Side-chain swaps in a minibinder against a bacterial carrier domain-containing protein

The target is a carrier domain-containing protein from bacteria.

Target sequence: MPKVLSQDEKKEIYEHIRRFLSEELDVPMEDIGPDTKIIDDLKGDSMIYLELVEDFRKKYDVKVEISMIGRYLQKHPVYTVGQTAQVVYDIVERGDSLVVSDAEPSKPGN

Starting minibinder sequence: SELERDIRNNLQALEKTLDYFESPEFLSLSRRKRRARKRRYVSIMRQMYAYLRRAAADTQYAAEVESQIARLERIAA

Predicted starting complex, target first:
């Protein structure tokens, strides 16, 4: 189900991410901005990226498996809250086409 | 094969998360936070293992997938 996120929806997603991090990591909302590093500044762990993506994958009914999203993040590492939000936007808007772009080419003549 | 490499990489990543549940970082969290985080991580990991169970069924990794699932369920109990 392709989705084009409005600027308002993107802001809502970004604020959701800030609130989640604030609650999960016991950090004031005011200390969380787009350049804040989730692991280095907030002492988070790498599983937090998959938690956030899973929340939005369910909300937007994105039909990509979480394991493929994990592989995507290994190839496109993110560090900041802003970068994390952008990955969420990309997954929601592009879904399976984003992560399957690394698939092997189809065999010719098959 | 590329599929088997992807299976192995996912198993390695999941095993690190299983190890995380025994780590000082996790154990230093409050009891309430440990329960909440474990529930969320276990939920995601079950989805990843469901995929791996299917993808690895005809590979050399099928036994390792079942072994890690059993470890996860002991942690989740």

All structures and changes in binding described here are computed by a predictive model, and none is measured at the bench.

The first mutant, A13F, ranks level with the starting design, which remains the parent. Ala13, in helix 1 of the binder, has no lasting contact with the target, whereas phenylalanine reaches the target's Ser46, Met47 and Leu50. Among other shifts, binder Thr17 and Met45 settle against target Met47, while binder Gln47 loses its hydrogen bond to target Arg57. The added nonpolar contact brings no net predicted benefit.

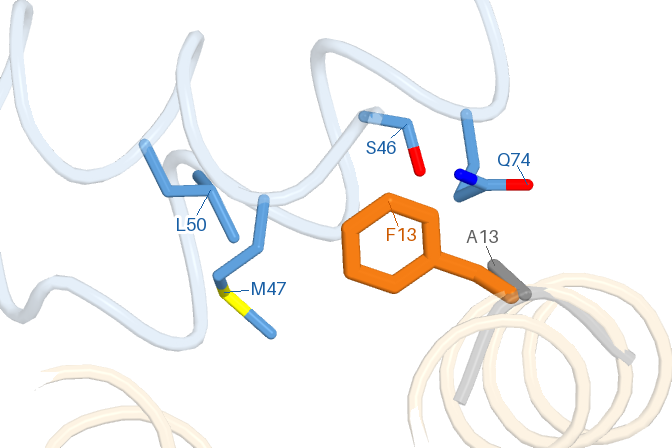
A13F, with the old side chain in gray, the new one in orange and target Ser46, Met47, Leu50 and Gln74 in blue. In every panel, a dashed line is a polar contact in that particular model; the discussion ignores those that don't recur across predictions.

With Q47Y, predicted affinity decreases. The binder's Gln47, in helix 3, hydrogen-bonds to target Glu54 and Arg57 and rests against Ile66. An amide can both donate and accept hydrogen bonds, which suits a neighboring acid and base. The mutant cannot be placed reliably on the target, so a poor fit of the bulky ring is only an inference.

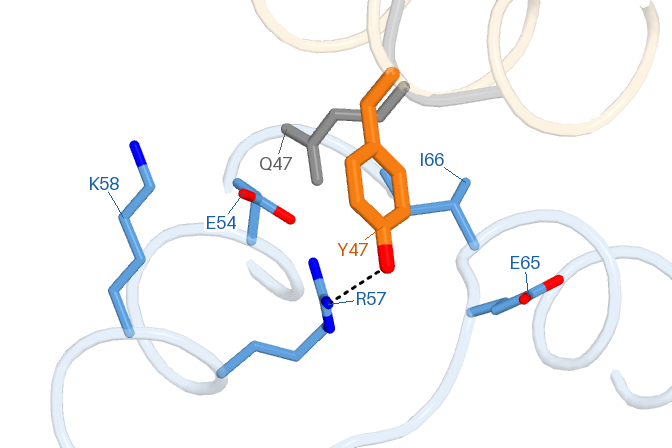
Q47Y beside target Glu54, Arg57 and Ile66.

Y51N leaves the ranking essentially unchanged and is not kept. In the parent, Tyr51 of helix 3 lies against target Ser67. Asparagine is shorter and offers less surface, but the modelled complex is too uncertain to show what becomes of this contact.

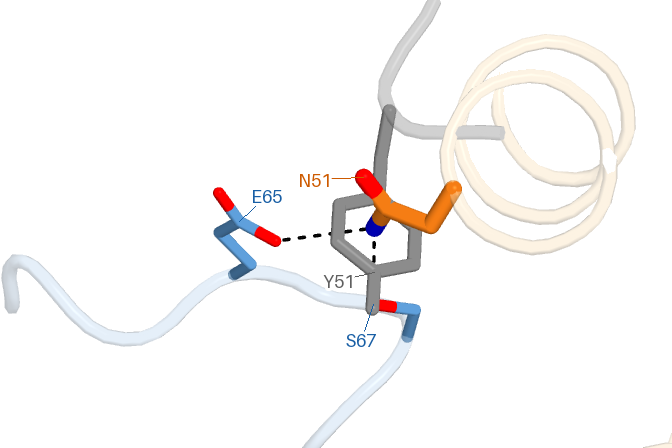
Y51N with target Glu65 and Ser67.

The swap Q60P is computed to be neutral, and the parent stands. Position 60 lies in a binder loop, where neither glutamine nor proline engages the target. Small shifts elsewhere, including loss of the hydrogen bond from binder Tyr41 to target Asp45, have no evident net effect.

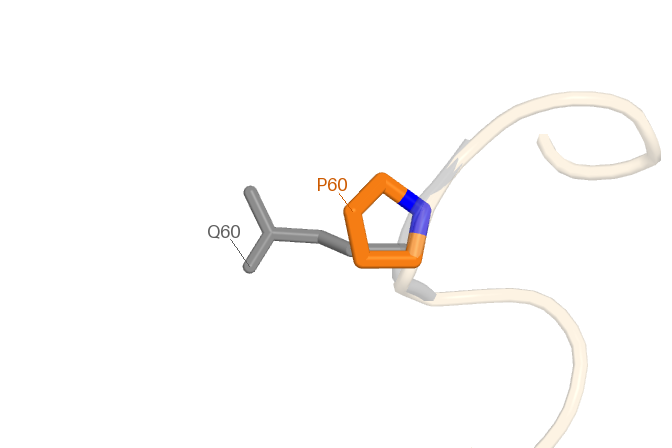
Q60P, with no target residue near enough to be drawn.

The R37P mutant is inferior by the score. Arg37, in binder helix 3, forms a salt bridge with target Glu24. Proline removes the charge and also lacks the backbone NH that a helix uses for hydrogen bonding. Either could be responsible, and the prediction gives no dependable arrangement from which to judge.

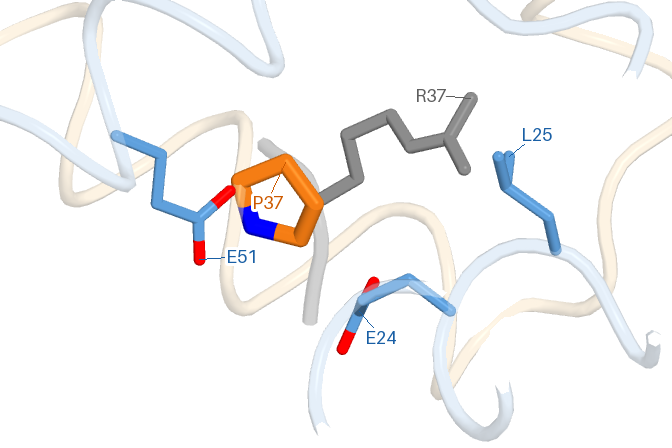
R37P near target Glu24, Leu25 and Glu51.

Y41R increases predicted affinity by a large margin and becomes the new parent. The binder's Tyr41, in helix 3, hydrogen-bonds to target Asp45 and lies against Met47 and Glu51. Arginine preserves that packing while forming salt bridges with both Asp45 and Glu51. In addition, binder Thr17 meets target Met47, and binder Arg37 hydrogen-bonds to the backbone of target Glu24. Because these secondary contacts also appear in the neutral A13F and Q60P mutants, the gain most likely comes from placing a positive charge between the target's carboxylates.

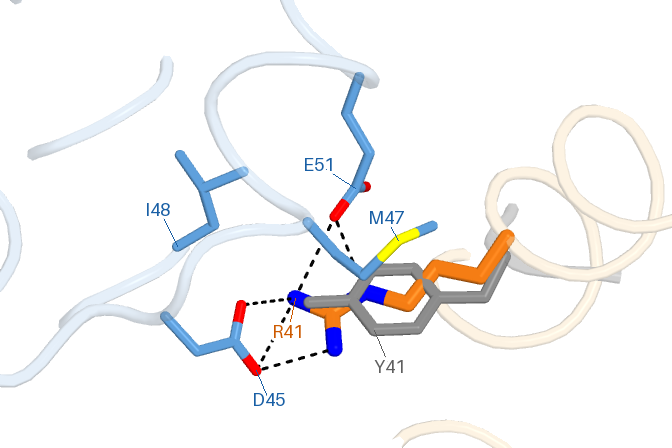
Y41R among target Asp45, Met47, Ile48 and Glu51.

On this background, T17Q is superior by the score and is carried forward with Y41R. Both threonine and glutamine at this helix 1 position touch target Met47, so the contacts do not explain the improvement. The longer side chain may simply reach the methionine more comfortably.

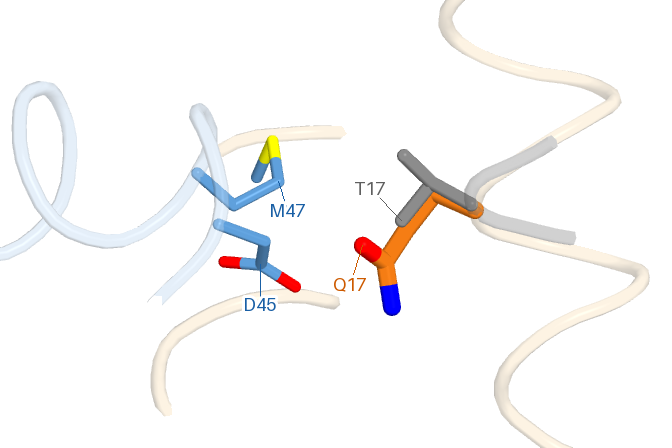
T17Q with target Asp45 and Met47.

Predicted affinity holds steady with N10M, which is not adopted. Asn10 of binder helix 1 has no stable partner on the target, while methionine leans on target Arg71. Binder Asp6 gains a salt bridge to target Lys75, but packing is lost between binder Arg40 and target Glu51 and between binder Met48 and target Ile66. These changes may offset one another.

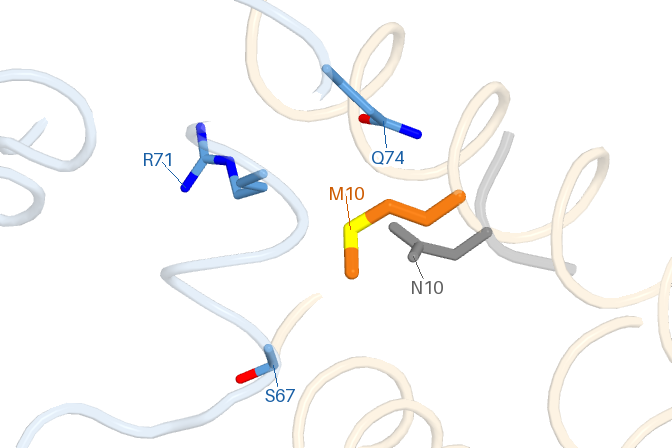
N10M near target Ser67, Arg71 and Gln74.

Q47Y, now made in the Y41R+T17Q parent, ranks far worse. Tyrosine stays against target Ile66 but makes neither of the glutamine's hydrogen bonds to Glu54 and Arg57. Binder Met48 also leaves target Ile66, and a salt bridge from binder Arg54 to target Glu65 breaks. New contacts with target Gln74 and Arg71 do not compensate. The ring probably both removes a polar match and displaces its neighbors.

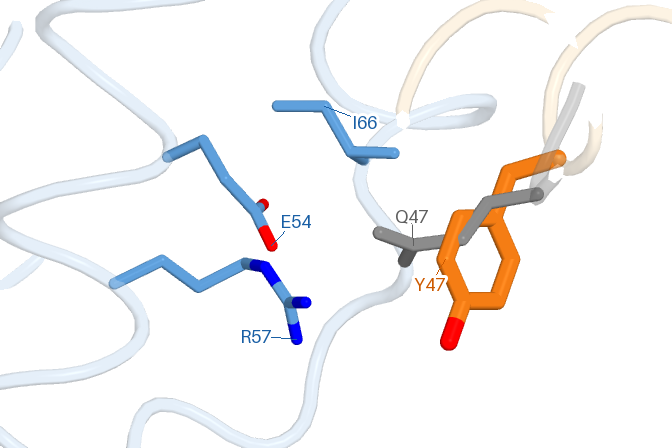
Q47Y alongside target Glu54, Arg57 and Ile66.

I69V makes no appreciable difference to the ranking, so the parent keeps isoleucine. The swap trims a side chain in binder helix 4 that has no persistent target contact before or after.

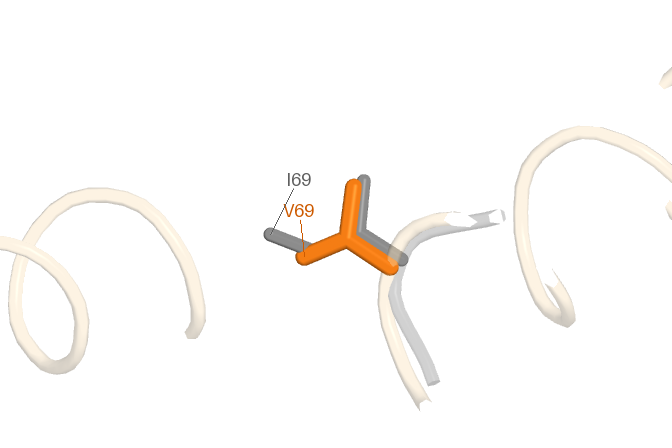
I69V, with no target residue within drawing range.

The Q47I swap is computed to be unfavorable. Isoleucine maintains contact with target Ile66, but its side chain cannot hydrogen-bond to Glu54 or Arg57. Binder Met48 moves from target Ile66 to Leu50, and binder Arg54 parts from target Glu65, although binder Ile44 and Tyr51 gain some packing. Since tyrosine and isoleucine differ in shape yet both rank below glutamine, the amide's hydrogen bonds are probably what this site favors.

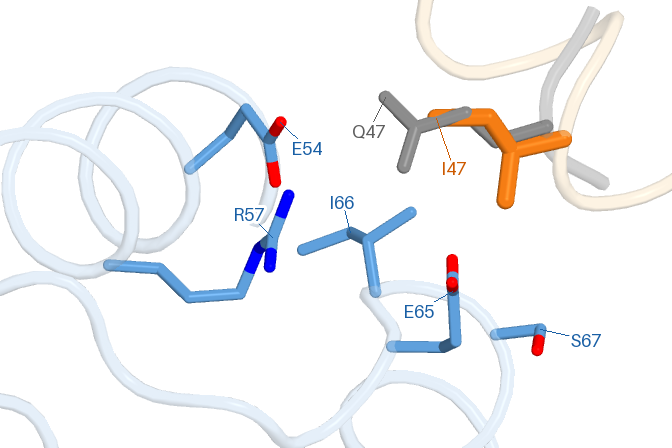
Q47I amid target Glu54, Arg57, Glu65, Ile66 and Ser67.

K16D is on a par with the parent and is set aside. It reverses a charge in binder helix 1, but neither lysine nor aspartate engages the target there, which suggests that charge matters little without a nearby partner.

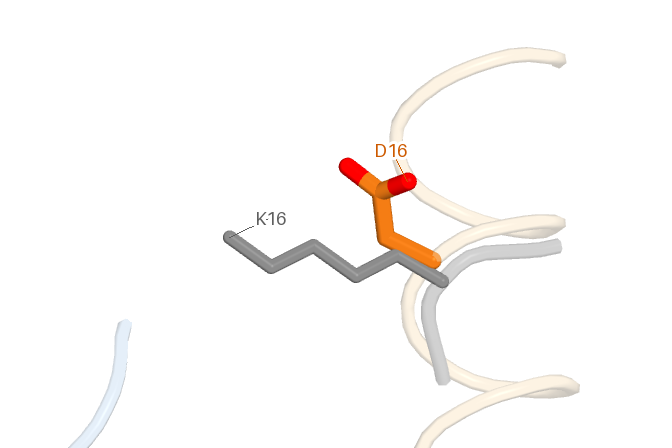
K16D, with no target residue close enough to show.

The R54K mutant also ranks about the same, and arginine stays. Arg54, in binder helix 3, pairs with target Glu65, whereas the shorter lysine finds no lasting contact. That salt bridge therefore seems dispensable, and its loss alone is unlikely to explain the results at position 47.

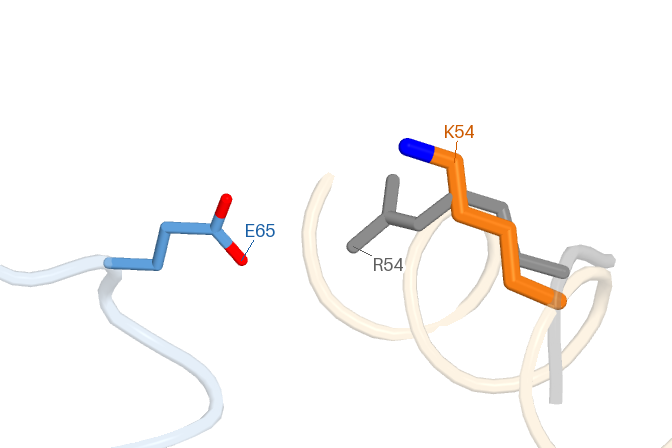
R54K with target Glu65.

R40M decreases predicted affinity. In the parent, Arg40 of helix 3 lies along target Phe20 and Glu51 and forms salt bridges with Glu24 and Glu51. Methionine is also long and flexible, but it is uncharged and retains only the packing against Glu51. The loss of charge pairing in this acidic patch is the likely cause.

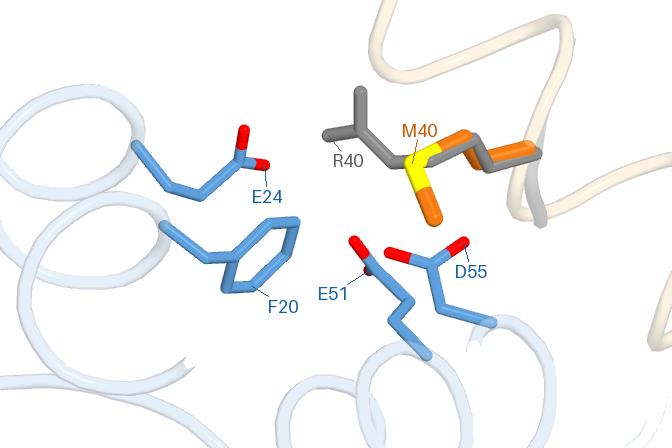
R40M among target Phe20, Glu24, Glu51 and Asp55.

By the score, Q17Y is inferior to the parent. Like glutamine, tyrosine touches target Met47, and it adds a hydrogen bond to Ser46. However, binder Met48 loses its hold on target Ile66 and Ser67, and binder Arg40 no longer rests on target Glu51. The rigid ring on helix 1 may be accommodated at the expense of the fit of helix 3.

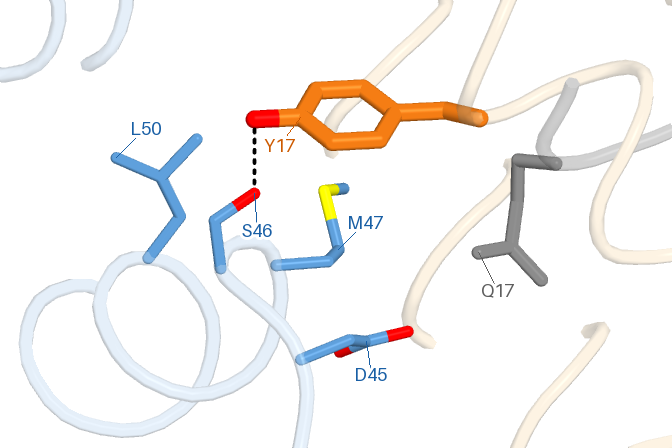
Q17Y beside target Asp45, Ser46, Met47 and Leu50.

R37Y is computed to be strongly unfavorable. The binder's Arg37 holds target Glu24 through both a salt bridge and a hydrogen bond to its backbone, whereas tyrosine only grazes Glu24 and Asp45. Binder Lys33 also loses its hydrogen bond to the backbone of target Glu23, and binder Arg40 its packing against target Glu51. Tyrosine is far more compatible with a helix than proline, so the results together point to a need for the arginine side chain itself.

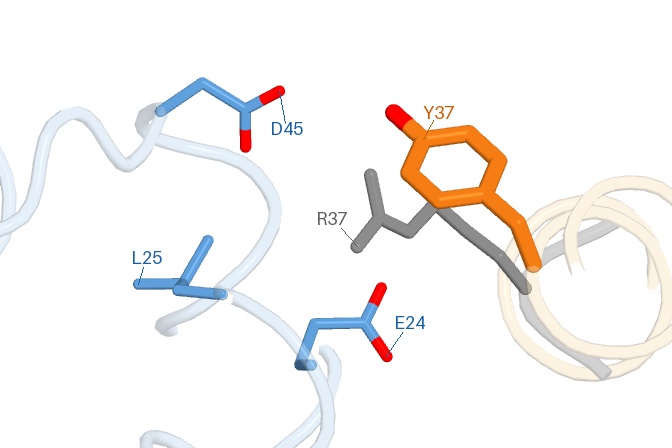
R37Y near target Glu24, Leu25 and Asp45.

Y51I ranks worse. In the current parent, Tyr51 both lies against target Ser67 and hydrogen-bonds to Arg71. Isoleucine touches target Glu65 and Ser67 but has no hydroxyl for that bond, and binder Met48 and Arg54 lose their target contacts. The starting design lacks the hydrogen bond to Arg71, which may be why Y51N is neutral there, although that mutant's uncertain structure limits the comparison.

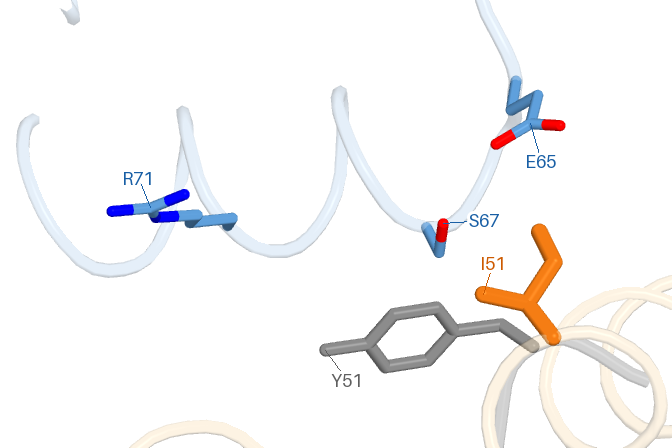
Y51I with target Glu65, Ser67 and Arg71.

Predicted affinity decreases with M48A. Met48, in binder helix 3, covers target Ile66 and Ser67, while alanine scarcely reaches Ile66. Shortening the side chain presumably leaves this surface less well buried.

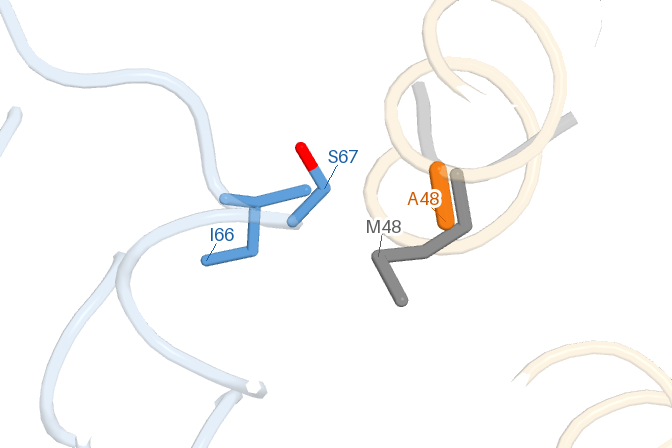
M48A beside target Ile66 and Ser67.

The R40L mutant is far inferior by the score. Leucine keeps the arginine's packing against target Phe20 and Glu51 but cannot form its salt bridges to Glu24 and Glu51. As with methionine, nonpolar contact appears to be no substitute for charge here. The contacts do not show why leucine fares worse than methionine.

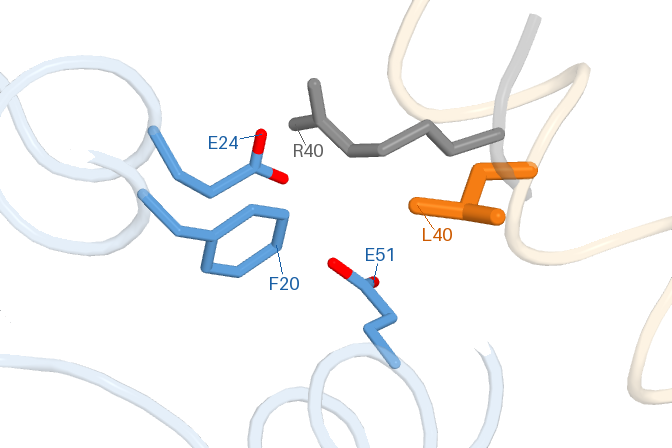
R40L with target Phe20, Glu24 and Glu51.

The best design overall is Y41R+T17Q, which ranks far better than the starting design and has a confidently predicted interface.

Final sequence: SELERDIRNNLQALEKQLDYFESPEFLSLSRRKRRARKRRRVSIMRQMYAYLRRAAADTQYAAEVESQIARLERIAA

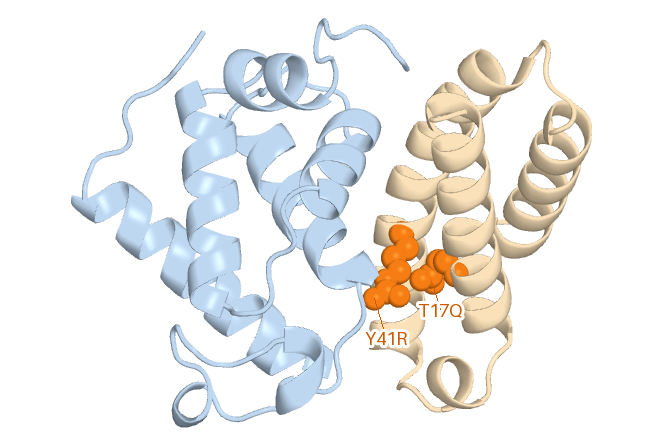
The final complex, with the target in pale blue, the binder in pale orange and the side chains changed by Y41R+T17Q as orange spheres.

The predictions favor a binder whose helix 3 presents long, positively charged side chains to the target's acidic patch. Arginine at binder position 41, pairing with target Asp45 and Glu51, gives the largest computed gain. Arginine is also preferred at position 37, against target Glu24, and at position 40, between Glu24 and Glu51. Further along the helix, the favored residues are glutamine at 47 for hydrogen bonds to target Glu54 and Arg57, methionine at 48 to cover Ile66 and Ser67, and tyrosine at 51 to reach Ser67 and Arg71. On helix 1, glutamine at 17 suits target Met47 better than threonine or tyrosine. Binder Asp6, Lys33 and Ile44 also contact the target in the model, but no swap tests them.

The predictions argue against replacing the arginines at 37 and 40 with uncharged residues, placing aromatic or nonpolar side chains at 47, truncating 48, or putting isoleucine at 51. Extra nonpolar contact at binder positions 10 and 13 brings no computed advantage, and the swaps tried at 16, 54, 60 and 69 make little difference.